User: The target is bacterial shikimate kinase: MTSSLFLIGPMGAGKTAVGRRLGKELGLQFYDTDLEIQEQTGVDIGFIFEKEGEVGFRQREAVAIERLTQLPSIVLATGGGAVLDPQNRHRLSQRGRVVYLRASITQQLRRTKLIANRPLLDGDSPEKTLAEIALQREPIYEEMADLTINTNGRKVPAVAAEIVSWVKGDR

The starting design is a 69-residue minibinder: QPPPPSAAFSDQADFALVFMKFRGSGNREGVRELLPLLDAILRDSDDDDEDDPARKAFARFFRTLRRLQ

Structure prediction before any mutation:
Amino acid sequence: MTSSLFLIGPMGAGKTAVGRRLGKELGLQFYDTDLEIQEQTGVDIGFIFEKEGEVGFRQREAVAIERLTQLPSIVLATGGGAVLDPQNRHRLSQRGRVVYLRASITQQLRRTKLIANRPLLDGDSPEKTLAEIALQREPIYEEMADLTINTNGRKVPAVAAEIVSWVKGDR
Amino acid sequence: QPPPPSAAFSDQADFALVFMKFRGSGNREGVRELLPLLDAILRDSDDDDEDDPARKAFARFFRTLRRLQ
């Protein structure tokens, strides 16, 4: 039986798309923690944040990760902030193999026409806030990773193929 | 026919976190700029097609956030 694969990394790294592709390529069921939370609650993630705040969302996220990581031989895409909870880190590291999908937010923004003409890194810009979140989390992703893959400028099938090759090489 | 995949769901919590931070601070300019910025972050740099299921799912999520303003 193939060990479970847990995808971690920042928003925009392609965790859901890569994870879905991996599930198909490896014959494993694919899950996504934010989708699981939405299905269990019946409401969008944004509504959960509005009604219960980040604290309420993180509690639901921890419940989802506990349940999903107990399933055998899955691919799981996790939210970018899931690793902030030490229990989530422990369960992901103990119950499967962790793949860090690395992405540079600055590189992604530079490639879009909407951002190239704007100095969006001033002061309290959304762009700077996203970069600060990424900086806070990057040491955690690096420490947890059994495999780190850079995703910038790469298509989903190519990223998935590299992960599949790694999975098969470590058997 | 299987339902469309929800390819971008793993990113929605981070978007919601940033959105609520700017809304809570009263930074209305930041809120207005956030949605195009987050959409740009989700685009694959090599994918010019706008029919990516992940982008479509995320656009629907963004519309939900805008209604919550």

Where does it sit?

Reply: Binder helix 2 lies across target M11, F49, F57 and T129, with helix 3 near target P126 and helix 4 against target D44 to G46. All structures and binding effects here come from computation, not experiment.

User: What does L37->E do in the first round?

Reply: Binder L37, in helix 3, rests against target L109, I115 and E127. The variant is a poorer predicted binder, so the start remains the baseline. No reliable pose emerges, but a carboxylate probably suits neither the hydrophobic neighbours nor the acidic one.

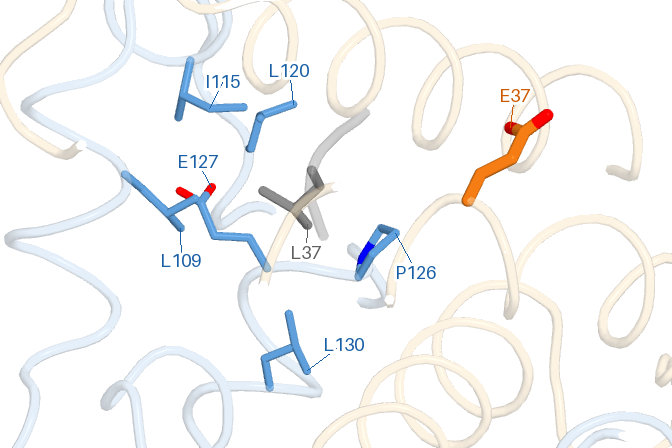
L37->E overlaid on the earlier pose near target L109, I115 and E127, with the old side chain gray, the new one orange and target residues blue. Here and below, any dashes link polar atoms that lie close in one sampled model; the text follows the consensus of the predictions, so the two can differ.

User: And Q12->N/I41->G/S45->K?

Reply: Binder Q12, in helix 2, touches target I45 and hydrogen-bonds through its backbone to target D34; binder I41 and S45, in helix 3, have no lasting contacts. Predicted affinity is about level, and the baseline stays. The pose shifts, with N12 grazing target D34 and G41 grazing target K113. These contacts don't explain the tie.

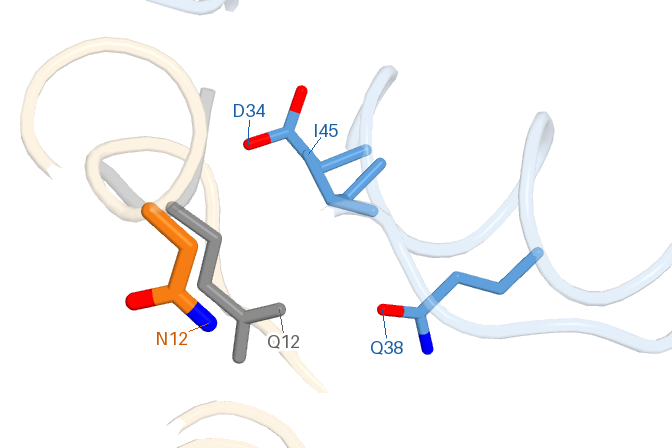
Q12->N beside target D34, Q38 and I45.

User: What about P5->Q/M20->R/L38->Q?

Reply: Only binder M20, in helix 2, engages the target, at F49 and E50. The result is a predicted loss, and the changes are dropped. The placement is uncertain; arginine may cover the aromatic ring less well, or losing L38 may loosen the binder's own core.

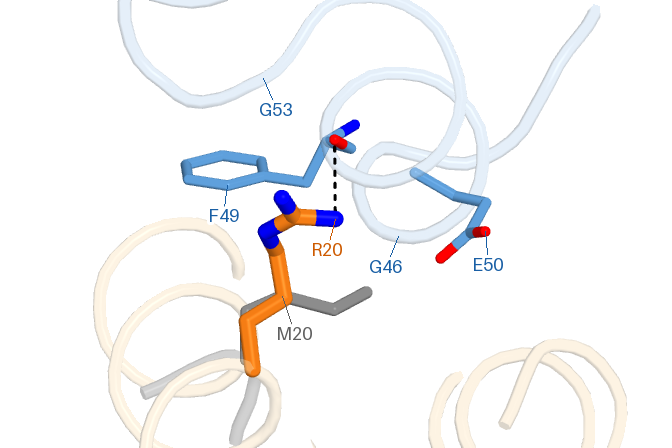
M20->R near target F49 and E50.

User: How does S10->T fare?

Reply: Binder S10, in the loop before helix 2, touches target K15 and hydrogen-bonds to target T16 and D32. This is a predicted gain and becomes the baseline. T10 packs against target T16 and D32 without those bonds. Elsewhere, binder I41 reaches target T112 and binder D44 pairs with target K113, while binder R23 loses its salt bridge to target E50. The added methyl may reseat the binder in favor of helix 3.

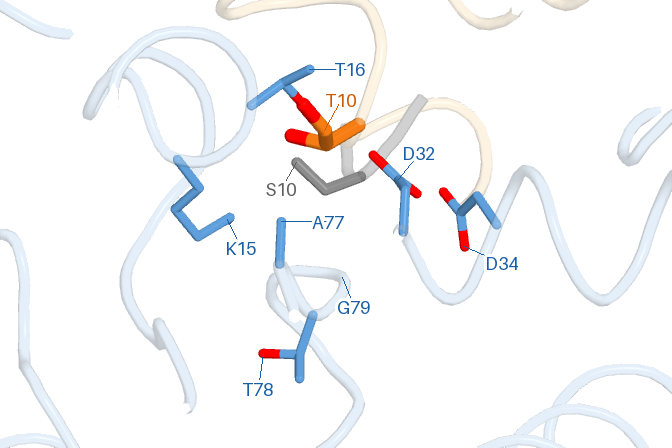
S10->T among target K15, T16 and D32.

User: What happens with P3->Q/L37->P/T64->N?

Reply: Binder P3 is free of the target, L37 now meets target L114, R118 and E127, and T64, in helix 4, hydrogen-bonds to target D44 and touches target G46 and F47. Predicted affinity is far lower, so the baseline holds. There is no dependable pose. Proline plausibly disrupts helix 3, though the other changes may contribute.

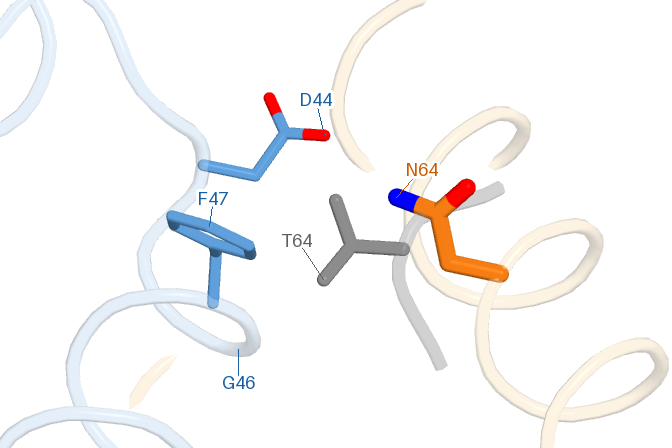
T64->N beside target D44, G46 and F47.

User: And R23->M/G30->R?

Reply: Binder R23, in helix 2, now lacks a steady partner, and G30, in helix 3, brushes target P126. This is a far poorer predicted binder and is discarded. It cannot be placed reliably; perhaps arginine is too bulky where glycine allows a close approach.

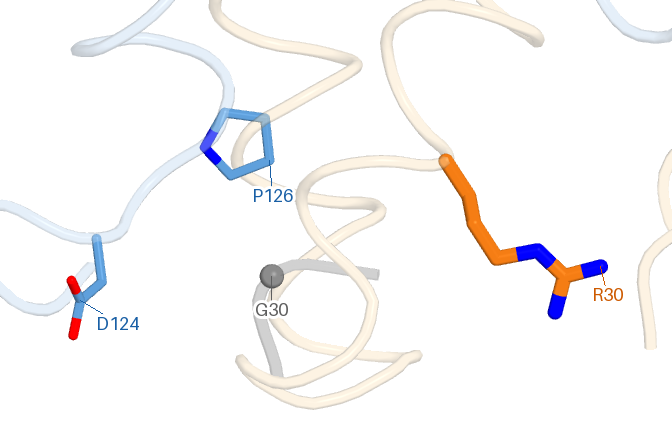
G30->R overlaid on the earlier pose near target D124 and P126.

User: What of R23->P/E29->F/A57->T?

Reply: Binder R23 and E29 hold no target residue, while A57, in helix 4, skims target L35 and Q38. A large predicted loss leaves the baseline in place. No trustworthy pose is available, but proline in helix 2 could damage the fold even without touching the target.

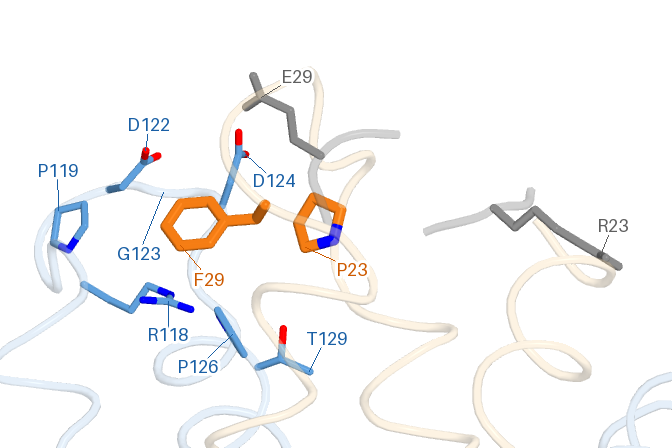
E29->F and R23->P near target R118, D124 and P126.

User: How about Q12->Y/D14->P/N27->E?

Reply: Binder Q12 hydrogen-bonds to target Q38 and touches target I45, D14 forms a salt bridge with target R137, and loop residue N27 grazes target D124. Predicted affinity is much lower, and nothing is kept. The pose is unresolved. Proline removes both a paired charge and a backbone NH, a plausible cause that this round doesn't isolate.

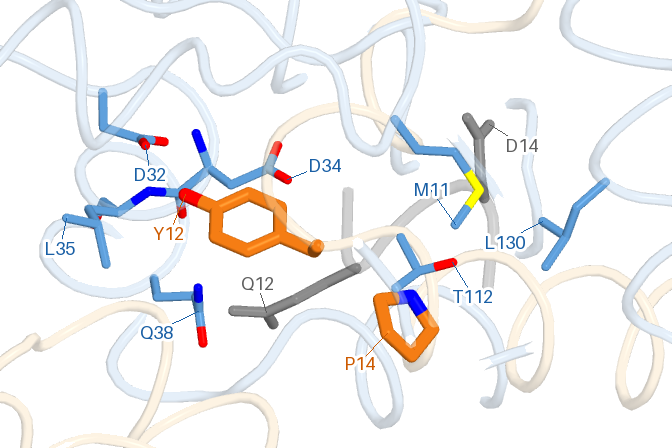
Q12->Y and D14->P overlaid on the earlier pose near target M11, D34 and Q38.

User: And P4->E/L17->D?

Reply: Binder P4 has no stable contact, whereas L17, in helix 2, leans on target F49. The pair gives a large predicted loss and is dropped. No clear pose forms, possibly because aspartate puts a charge against an aromatic surface and also favors helices less than leucine.

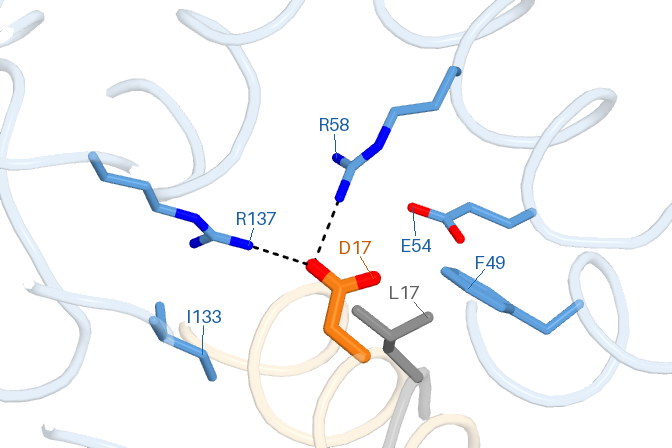
L17->D near target F49, E54 and I133.

User: What does P4->S/T10->G/F22->L do?

Reply: Binder P4 is still unengaged, T10 contacts target T16 and D32, and F22, in helix 2, covers target D124 to P126. This is a better predicted binder and the new baseline. S4 brushes target R111, G10 makes only light contacts, and L22 keeps target S125 and P126. Binder A13 gains a backbone hydrogen bond to target D34, D14 meets target M11, and L17 reaches target I133, though packing on target L130 goes. Smaller side chains may let helix 2 settle differently, but no single change can be credited.

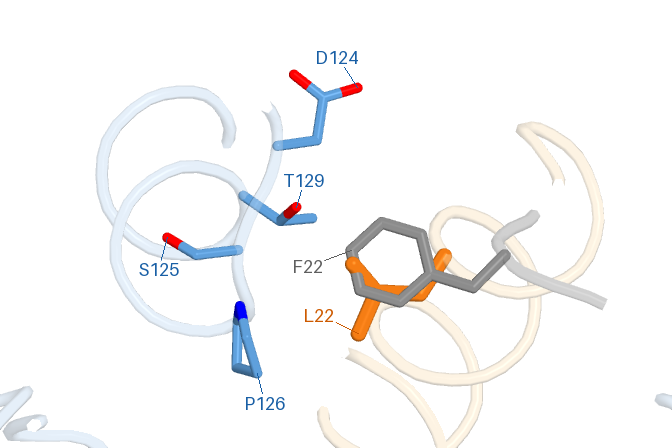
F22->L beside target D124, S125 and P126.

User: And Q1->S/P5->A?

Reply: Near the binder's N-terminus, Q1 lightly touches target K155 and P5 target R111. Predicted affinity is essentially unchanged, so the baseline stands. S1 keeps its faint contact, A5 has none, and binder D44 stops packing on target K113. Such marginal contacts probably contribute little.

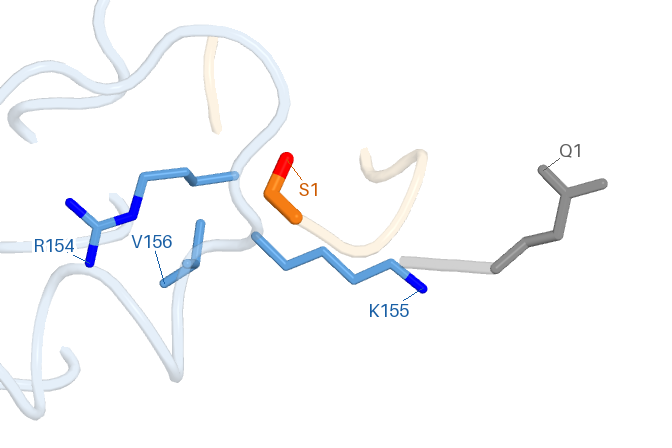
Q1->S near target K155 and V156, with the old binder overlaid on the new pose.

User: What about Q1->S/F61->T?

Reply: Binder Q1 grazes target K155, and F61, in helix 4, lies on target I45 and G46. Predicted affinity is higher, and both changes carry forward. S1 has no steady contact, T61 hydrogen-bonds to the backbone of target I45, and binder L17 gains target E54. Since Q1->S appears in the preceding tie, threonine's hydroxyl is the likelier cause, though it is not tested alone.

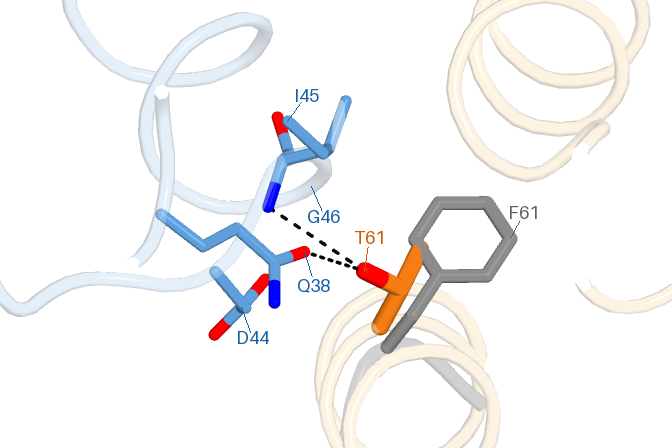
F61->T beside target D44, I45 and G46.

User: How does A7->D/F9->L do?

Reply: Both are in binder helix 1, where A7 skims target G12 and G14 and F9 now has no lasting contact. The pair is a predicted gain and joins the baseline. D7 lightly touches target G14, A17, R111 and V156, while L9 stays unengaged. Aspartate may suit the nearby arginine, but these faint contacts don't really explain the gain.

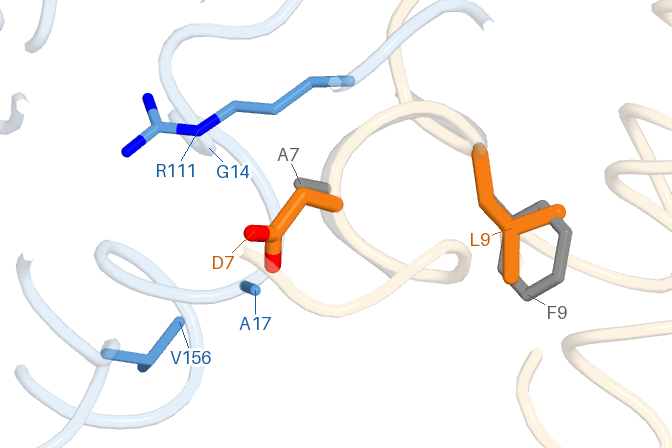
A7->D and F9->L with target G14, A17, R111 and V156.

User: And G10->R/L22->M/A57->K?

Reply: Binder G10 brushes target T16 and D34, L22 rests on target S125 and P126, and A57 grazes target L35 and Q38. The variant is a far poorer predicted binder and is set aside. R10 finds no partner, M22 keeps leucine's contacts, and K57 packs more closely and forms a salt bridge with target E39. However, binder Q12, L17 and K21 lose packing on target D34, I133 and T129 respectively. Bulk at position 10 may displace helix 2, although the three effects can't be separated.

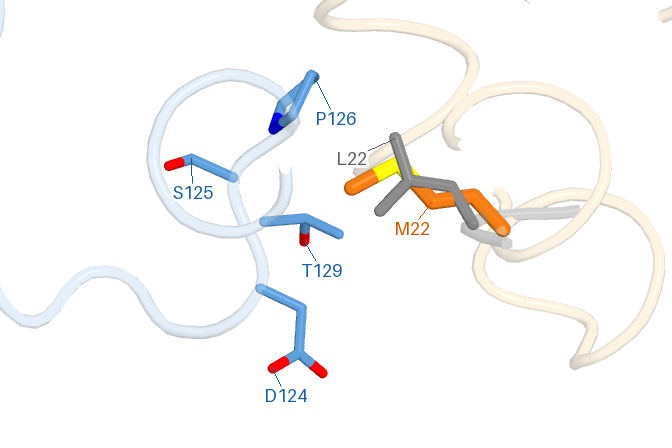
L22->M near target S125, P126 and T129.

User: What happens with A13->S/L37->E?

Reply: Binder A13, in helix 2, touches target F57 and bonds through its backbone to target D34; L37 now lies against target K113 and L114. The predicted loss is large, and the baseline stays. S13 adds a hydrogen bond to target D34 and E37 makes one to target N117, but binder Q12 and L17 again lose packing on target D34 and I133. The new bonds may not repay the cost of stripping water from polar groups. L37->E is also unfavorable alone in the first round, but serine may share the blame.

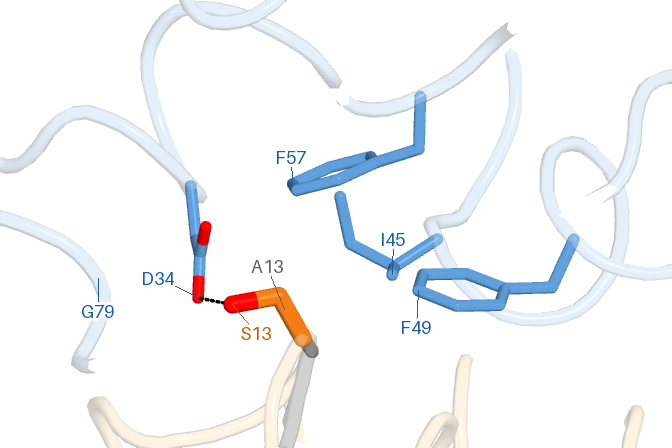
A13->S among target D34, F49 and F57.

User: And L37->F?

Reply: Binder L37 again starts against target K113 and L114. Predicted affinity is about the same, so leucine stays. F37 lies on target T112 and I115 instead, and binder A40 loses target K113. The position seems to accept another hydrophobic side chain without rewarding extra size.

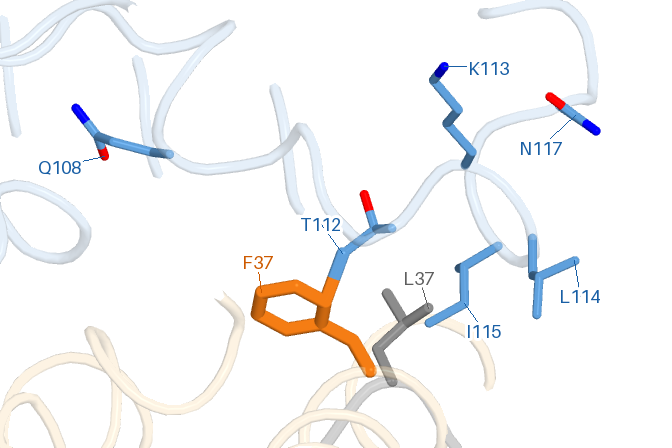
L37->F near target T112, K113, L114 and I115.

User: Which design is best overall?

Reply: The baseline reached with A7->D/F9->L: SPPSPSDALGDQADFALVFMKLRGSGNREGVRELLPLLDAILRDSDDDDEDDPARKAFARTFRTLRRLQ

It carries Q1->S/P4->S/A7->D/F9->L/S10->G/F22->L/F61->T and is a far better predicted binder than the start, with a confidently modelled interface.

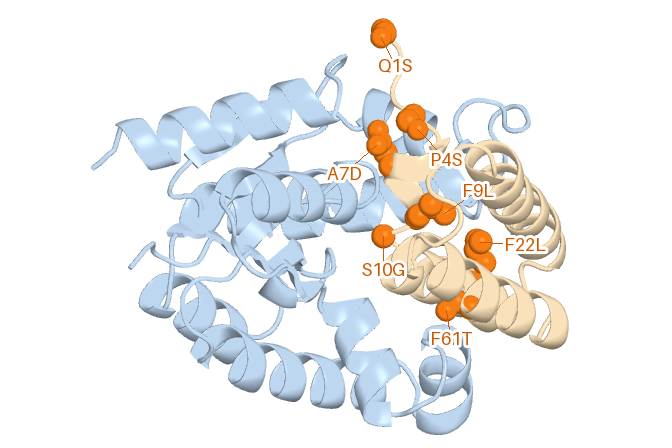
The final complex, with the target pale blue, the binder pale orange and side chains that differ from the start as orange spheres.

User: What does this target want from a binder?

Reply: The predictions favor a hydrophobic face on helix 2: binder A13 on target F57, F15 on target M11, A16, L17 and M20 on target F49, and L22 on target P126. Around it, acidic binder D11, D14, E33 and D44 pair with target K15, R137, R118 and K113 respectively, though none is tested alone.

They also favor leucine or phenylalanine at binder position 37 and, mostly from combined changes, a compact residue at 10 and hydrogen-bonding threonines at 61 and 64. They disfavor glutamate at 37 and, less certainly, charges at 17 or 20, arginine at 10 or 30, and prolines in helices 2 and 3. Added polar contacts bring no predicted gain in the designs where binder Q12 and L17 both lose packing.